Side-chain edits in a minibinder against a Burkholderia TnsA domain protein

The starting design is a 66-residue minibinder that lays two helices against its target, a TnsA endonuclease N-terminal domain-containing protein from Burkholderia.

Target sequence: MLEGDAVLLFEMSPLIRSYREQPEHVYYPDGDWTRRYTPDYEIETISGQRILVEIKPANRLNAPQTRRKFDLIEAHLDRTGRAFAILTDKSIRQKPRLNNLRLLWRSAPLTPMSCDEIRRALRLLHVNDVRSFDDAVSVIGRGAVSGLLMLGYLTCSLDSEINSTTDIFIHTENQNAWFFIEAERRF

Starting design: SEEAIREGFINRAREYMFLGRLTVAEIREENPGDEREVERKVARATQKLLGYVAIAYEIYQEALAQ

Backbone model:
Amino acid sequence: MLEGDAVLLFEMSPLIRSYREQPEHVYYPDGDWTRRYTPDYEIETISGQRILVEIKPANRLNAPQTRRKFDLIEAHLDRTGRAFAILTDKSIRQKPRLNNLRLLWRSAPLTPMSCDEIRRALRLLHVNDVRSFDDAVSVIGRGAVSGLLMLGYLTCSLDSEINSTTDIFIHTENQNAWFFIEAERRF
Amino acid sequence: SEEAIREGFINRAREYMFLGRLTVAEIREENPGDEREVERKVARATQKLLGYVAIAYEIYQEALAQ
Repeated sequence: MLEGDAVLLFEMSPLIRSYREQPEHVYYPDGDWTRRYTPDYEIETISGQRILVEIKPANRLNAPQTRRKFDLIEAHLDRTGRAFAILTDKSIRQKPRLNNLRLLWRSAPLTPMSCDEIRRALRLLHVNDVRSFDDAVSVIGRGAVSGLLMLGYLTCSLDSEINSTTDIFIHTENQNAWFFIEAERRF
Repeated sequence: SEEAIREGFINRAREYMFLGRLTVAEIREENPGDEREVERKVARATQKLLGYVAIAYEIYQEALAQ
């Protein structure tokens, strides 16, 4: 259920302070008529930005009348200085960041590395001066690399597809900033 | 700070929960009408999720002990 998935994203993002359902009525012009629209959500970021959100499957957004409706709504909200975003199944699941996290999670070991195993793996990566994804895989194996990335002891950019040449960075302490924190801006 | 460390654990756990729910949705899409296979794969995904939360909790406790 797409709306439920969007609410989970709102609740899990540390950059979203709050959200509320059906926050207000927006009255927008449609020729000589005034139409009423109620957004699905409003989110508030920790920086204080408030964003009105519509959640709609991409195939339904493609219907001509629906597209025209939201074109008018977007133009009106832009004119009045209100931030507005439409979240679809395709935009959520097609973003490189989410896809990277899905693939790393899938390849991470079923039984997570113990703290001792983590320390040993990080020592091996450091001694071998590992700098790329492929080099790390050569030293400790793909499962361990993915496991350390998911635990925050390795970091890399999620903003482009992870591949064999992706730079990785080794940390002796857990890094929390790598997960979904930055994804809210890329809805 | 102690508050920042606690918030870090909570955020990590929330992100694992999200990935777990996404994984369940993928399992159901990949195995239509095969409820036994869905149940088996969901149990494995749940075990993985809980294991990672437990390790994240250990990391959080070690950080607080410093």

On the binder's first helix, Tyr16, Phe18, Leu19 and Leu22 cover a hydrophobic surface that includes target Leu98, Leu101, Trp105 and Met150. Binder Glu26 and Glu30 form salt bridges with target Arg102 and Arg106. The second helix follows the target loop from Ala108 to Pro112. Nothing here is measured: structures and binding effects alike come from a prediction model. The starting design serves as the first lead.

1. Arg12Asn shortens a first-helix residue that hydrogen-bonds to the backbone of target Leu151 and Gln175. Predicted affinity for the target worsens, and Arg12 stays. The mutant has no reliable pose; asparagine is probably too short to reach those backbone groups.

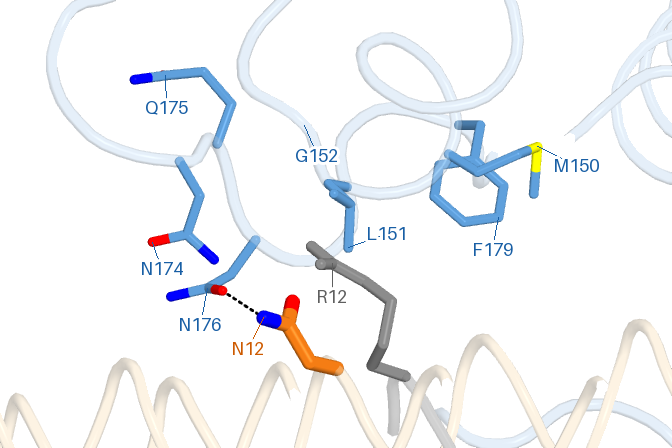
Arg12Asn, with the old side chain in gray, the new one in orange, and target residues including Leu151, Asn174 and Gln175 in blue. The close-ups each come from a single predicted structure, whose polar contacts are dashed; the text goes by what most predictions agree on, which may be fewer bonds.

2. Arg14Phe+Phe18Asn changes two first-helix residues: Arg14 grazes target Met12, while Phe18 rests on target Leu9, Met12, Leu98 and Phe180. The prediction places this mutant below the current lead, so neither edit is kept. Its placement on the target is uncertain. A polar amide plausibly suits that hydrophobic patch poorly, but the two effects cannot be separated.

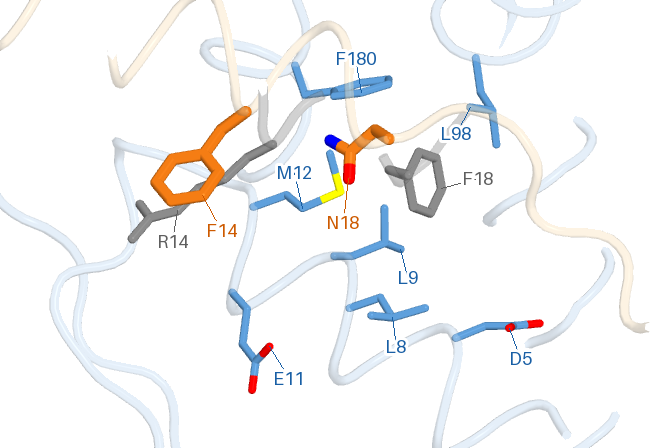
Arg14Phe+Phe18Asn laid onto the earlier design's pose, near target Leu9, Met12, Leu98 and Phe180.

3. Lys48Arg+Ile59Arg alters the second helix. Lys48 lies against target Trp105, Ala108 and Leu110, hydrogen-bonding to the backbone of the first two, and Ile59 touches target Tyr153. The mutant is predicted to bind less strongly than the current lead and is set aside. No dependable pose emerges. The broad guanidinium may fit poorly where lysine's amine sits, although either edit could be responsible.

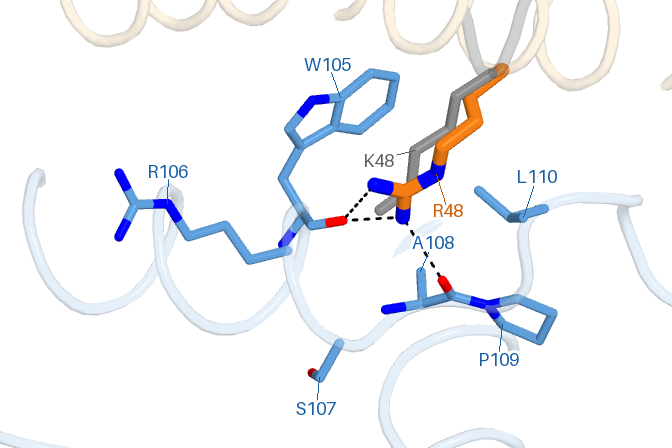
Lys48Arg beside target Trp105, Ala108 and Leu110.

4. Ile55Glu puts an acid on the second helix where isoleucine contacts target Pro112 and Leu151. Computed affinity worsens sharply, and the edit is dropped. The model cannot settle on a pose. A likely reason is that the carboxylate gives up water beside nonpolar residues without gaining a positive partner.

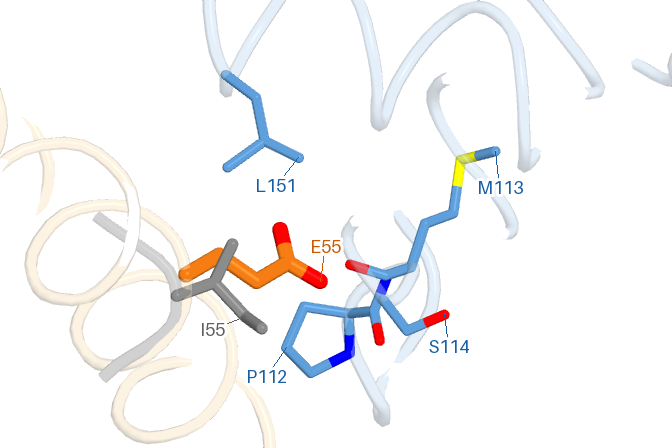
Ile55Glu superimposed on the earlier design's pose, with target Pro112 and Leu151.

5. Leu49Met changes a second-helix residue that only brushes target Trp105. Modelling places the mutant above the current lead, and it is carried forward. Met49 touches the tryptophan just as lightly, and binder Phe18 loses contact with target Leu9, so the contacts do not explain the gain.

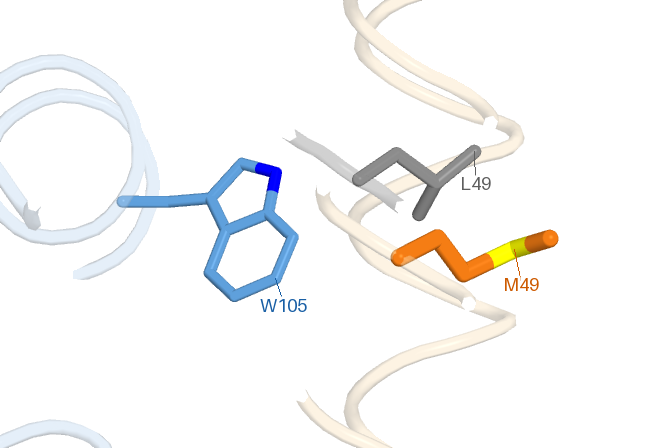
Leu49Met next to target Trp105.

6. Tyr52Trp enlarges a second-helix ring that sits against target Trp105, Pro112 and Leu151 and hydrogen-bonds to the backbone of target Pro109. The mutant is expected to bind less strongly than the current lead, so Tyr52 stays. Tryptophan keeps these interactions and also presses on target Ala108, Pro109, Gly147 and Met150, while binder Ile59 loses target Tyr153. The larger ring may nudge the helix out of place; extra contact need not mean a better fit.

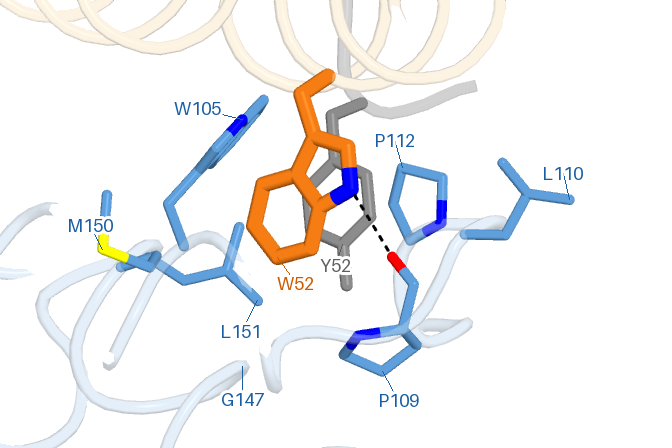
Tyr52Trp among target Trp105, Pro109, Pro112 and Leu151.

7. Gly8Ser+Gln47Trp edits both helices. Gly8 skims target Asn176, and Gln47 has no lasting contact with the target. Predicted affinity falls steeply, and both edits are discarded. With no trustworthy pose, the cause is unclear, though added bulk at either site could crowd the interface.

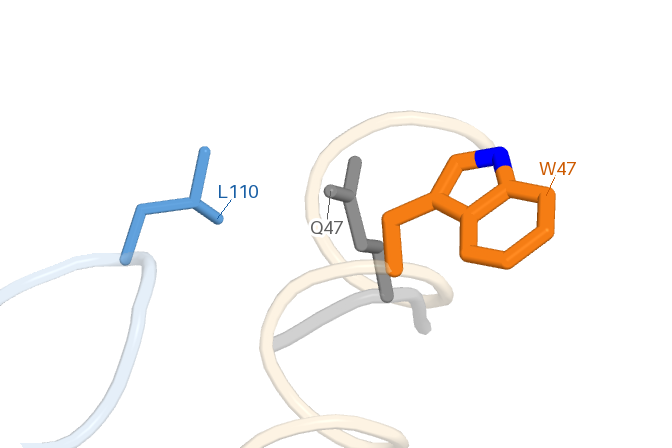
Gln47Trp laid onto the earlier design's pose, near target Leu110.

8. Arg44Leu+Ile55Arg changes second-helix residues that lean on target Leu110 and Pro112, respectively. The prediction puts the pair above the current lead, and both edits join Met49. Leu44 hardly reaches target Leu110, while Arg55 contacts target Pro112 and Cys115 and hydrogen-bonds to the backbone of target Met113. Binder Tyr52 also settles against target Pro109. Arginine's aliphatic stem and polar tip seem to suit this loop, but neither edit can be credited alone.

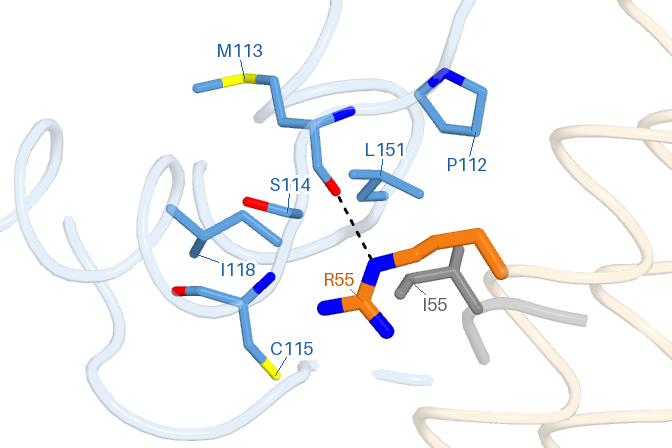
Ile55Arg with target Pro112, Met113 and Cys115.

9. Glu15Leu removes a first-helix charge that, in the current lead, lies against target Phe179. The mutant is predicted to bind more strongly and becomes the current lead. Leu15 rests on target Trp178, binder Arg14 gains a salt bridge to target Glu11, and binder Tyr52 eases off target Pro109 while keeping its hydrogen bond. Leucine probably matches this aromatic neighborhood better than a carboxylate does.

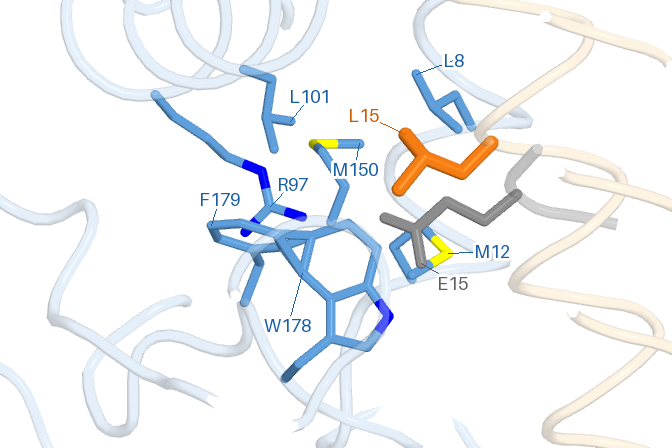
Glu15Leu near target Met150, Trp178 and Phe179.

10. Tyr52Val removes the ring that meets target Trp105, Pro112 and Leu151, along with the hydroxyl available to the target Pro109 backbone. Modelled affinity worsens greatly, and tyrosine is retained. No convincing pose remains. Valine presumably cannot span the site, and since tryptophan also falls short, tyrosine's particular size and shape appear to matter.

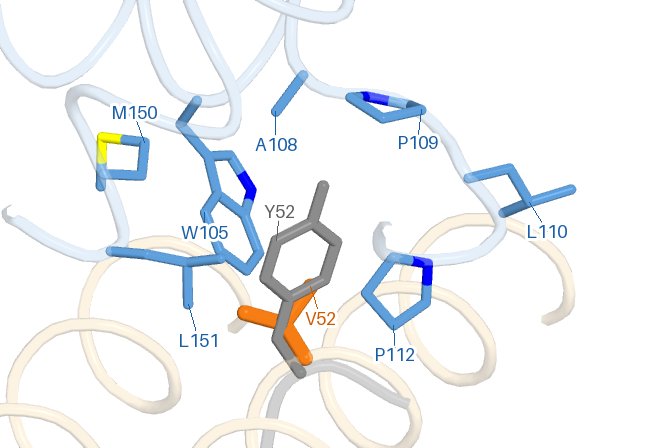
Tyr52Val facing target Trp105, Pro109, Pro112 and Leu151.

11. Arg55Trp replaces a side chain that now touches target Pro112 and Leu151 and hydrogen-bonds to the target Met113 backbone. The model places the mutant level with the current lead, which stays. Tryptophan keeps the nonpolar contacts but loses the hydrogen bond. Elsewhere, binder Arg14 loses its salt bridge and binder Arg12 gains a hydrogen bond to target Asn176, among other shifts that may cancel out.

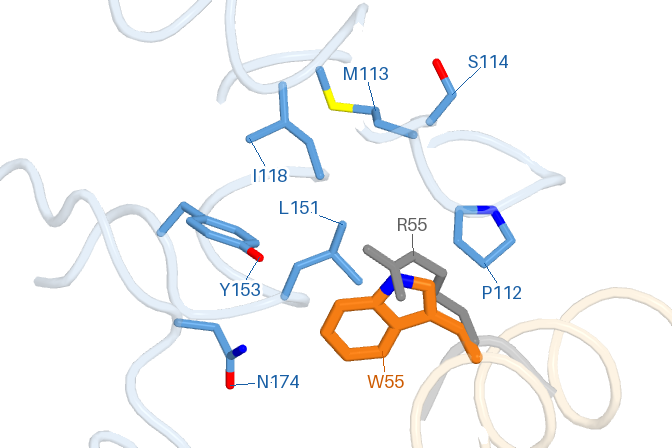
Arg55Trp beside target Pro112, Met113 and Leu151.

12. Arg55Ala cuts the same side chain, with its links to target Pro112, Met113 and Leu151, down to a methyl group. The mutant is expected to bind about as strongly as the current lead, and Arg55 remains. Alanine touches only target Pro112, while binder Arg21 replaces Arg14 as the partner of target Glu11. Arg55's hydrogen bond thus looks dispensable, a further reason not to credit it with the gain in mutant 8.

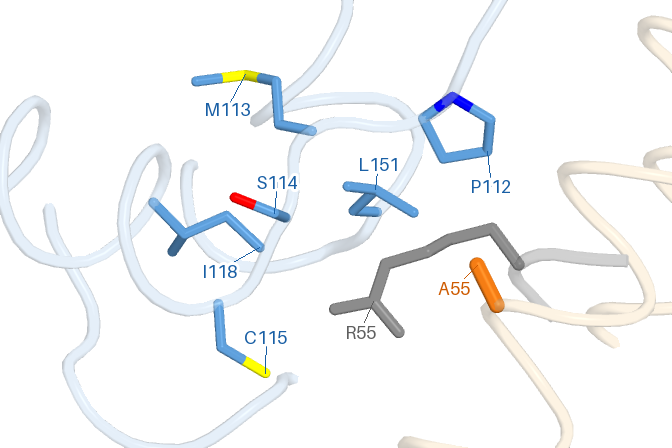
Arg55Ala with target Pro112, Met113 and Leu151.

13. Leu19Tyr places an aromatic ring on the first helix where leucine nestles against target Leu101 and Trp105. Predicted affinity drops by a wide margin, and Leu19 stays. Tyrosine keeps both partners and adds target Met150, so lost contacts are not the explanation. The site may be too tight for the ring, or may bury its hydroxyl without a partner.

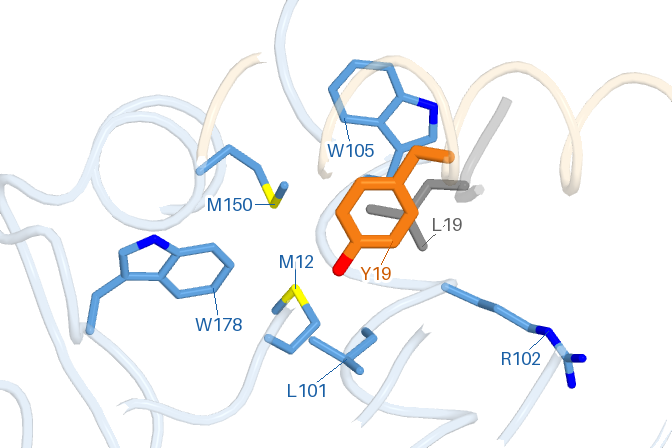
Leu19Tyr among target Leu101, Trp105 and Met150.

14. Phe18Ile substitutes a branched aliphatic side chain for a ring now resting on target Leu8 and Leu98. The computation ranks it alongside the current lead, and Phe18 is kept. Isoleucine contacts target Leu8, Glu11 and Met12, while binder Arg12 and Leu15 pick up target Phe179. Hydrophobic character seems to count for more here than aromaticity, consistent with the decline of the earlier mutant containing Asn18.

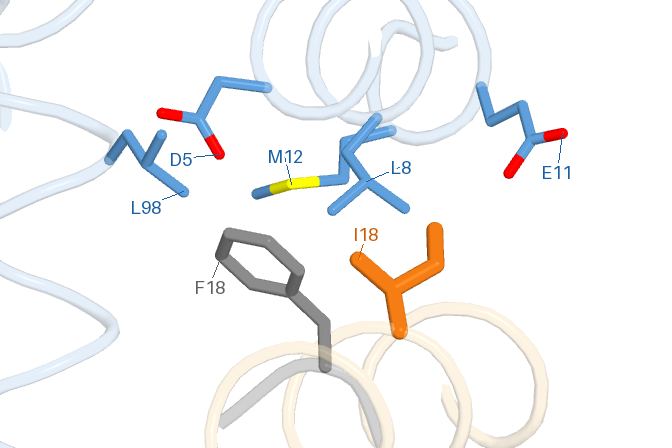
Phe18Ile near target Leu8, Glu11, Met12 and Leu98.

15. Ile59Val trims a residue late in the second helix that now lies against target Asn174. The mutant is predicted to bind about as well as the current lead, which is unchanged. Valine holds the same contact, suggesting that isoleucine's extra carbon contributes little.

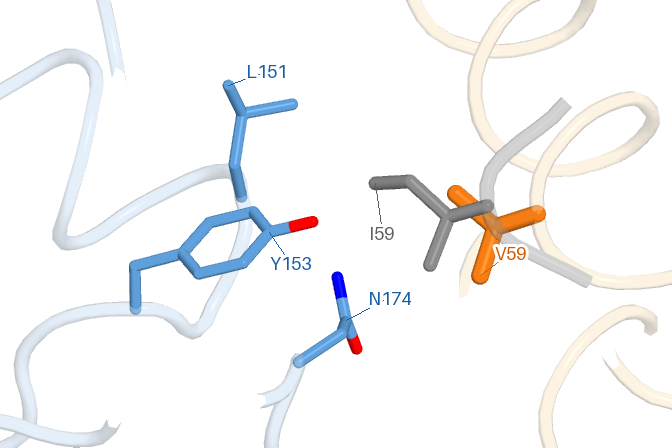
Ile59Val beside target Tyr153 and Asn174.

16. Leu19Ile+Leu22Phe changes neighboring turns of the first helix, where Leu19 meets target Leu101 and Trp105 and Leu22 meets target Arg102. Computed affinity worsens, and both leucines stay. Ile19 keeps target Trp105 but loses Leu101, while Phe22 adds target Leu98. Together with Leu19Tyr, this suggests that position 19 is sensitive to shape, although Phe22 may share or cause the loss.

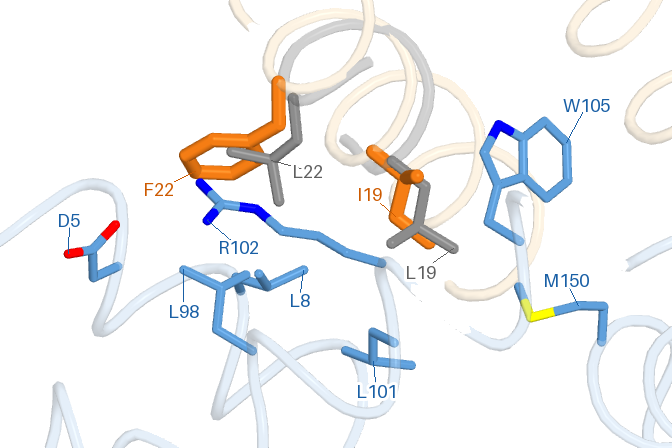
Leu19Ile+Leu22Phe against target Leu98, Leu101, Arg102 and Trp105.

17. Asn11Gln lengthens a first-helix amide that has no persistent partner on the target. The prediction places it level with the current lead, so Asn11 stays. Glutamine reaches target Pro14, but this apparently peripheral contact brings no clear benefit.

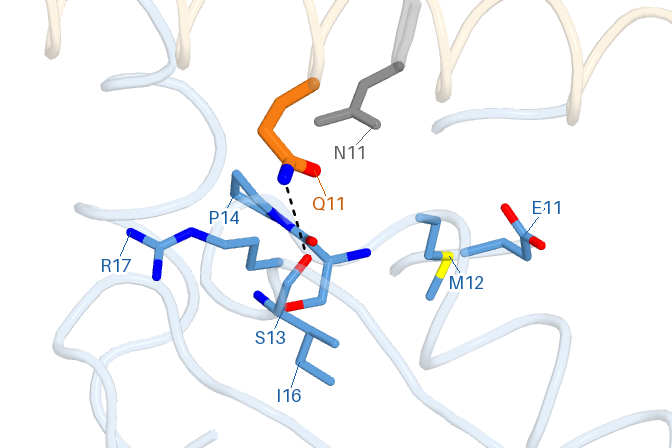
Asn11Gln near target Met12, Ser13 and Pro14.

The best design overall carries Glu15Leu+Arg44Leu+Leu49Met+Ile55Arg. Its predicted binding ranks far above that of the starting design, and its interface is modelled with confidence.

Final design: SEEAIREGFINRARLYMFLGRLTVAEIREENPGDEREVERKVALATQKMLGYVARAYEIYQEALAQ

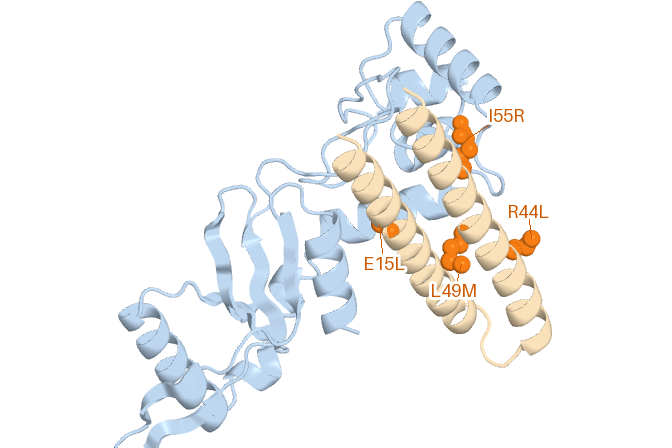
The whole final complex, with the target in pale blue, the binder in pale orange, and side chains that differ from the start as orange spheres.

The predictions favor a closely fitted hydrophobic center around target Trp105, supplied by binder Tyr16, Leu19 and Tyr52. Leucine at 19 and tyrosine at 52 outrank every alternative tried, while the case for Tyr16 rests on contacts alone. They also favor leucine over glutamate at binder position 15, methionine over leucine at 49, and a hydrophobic residue such as phenylalanine or isoleucine at 18.

Around that center, the favored designs reach the target backbone with long hydrogen-bond donors: binder Arg12 and, less certainly, Lys48. Binder Glu26 and Glu30 pair with target arginines, though their contribution is untested. Leu44 and Arg55 are favored as a pair, yet position 55 also accepts alanine or tryptophan, and positions 11 and 59 tolerate conservative edits. The predictions argue against an acid at 55, a short side chain at 12, a bulky ring at 19, and either shrinking or enlarging the tyrosine at 52.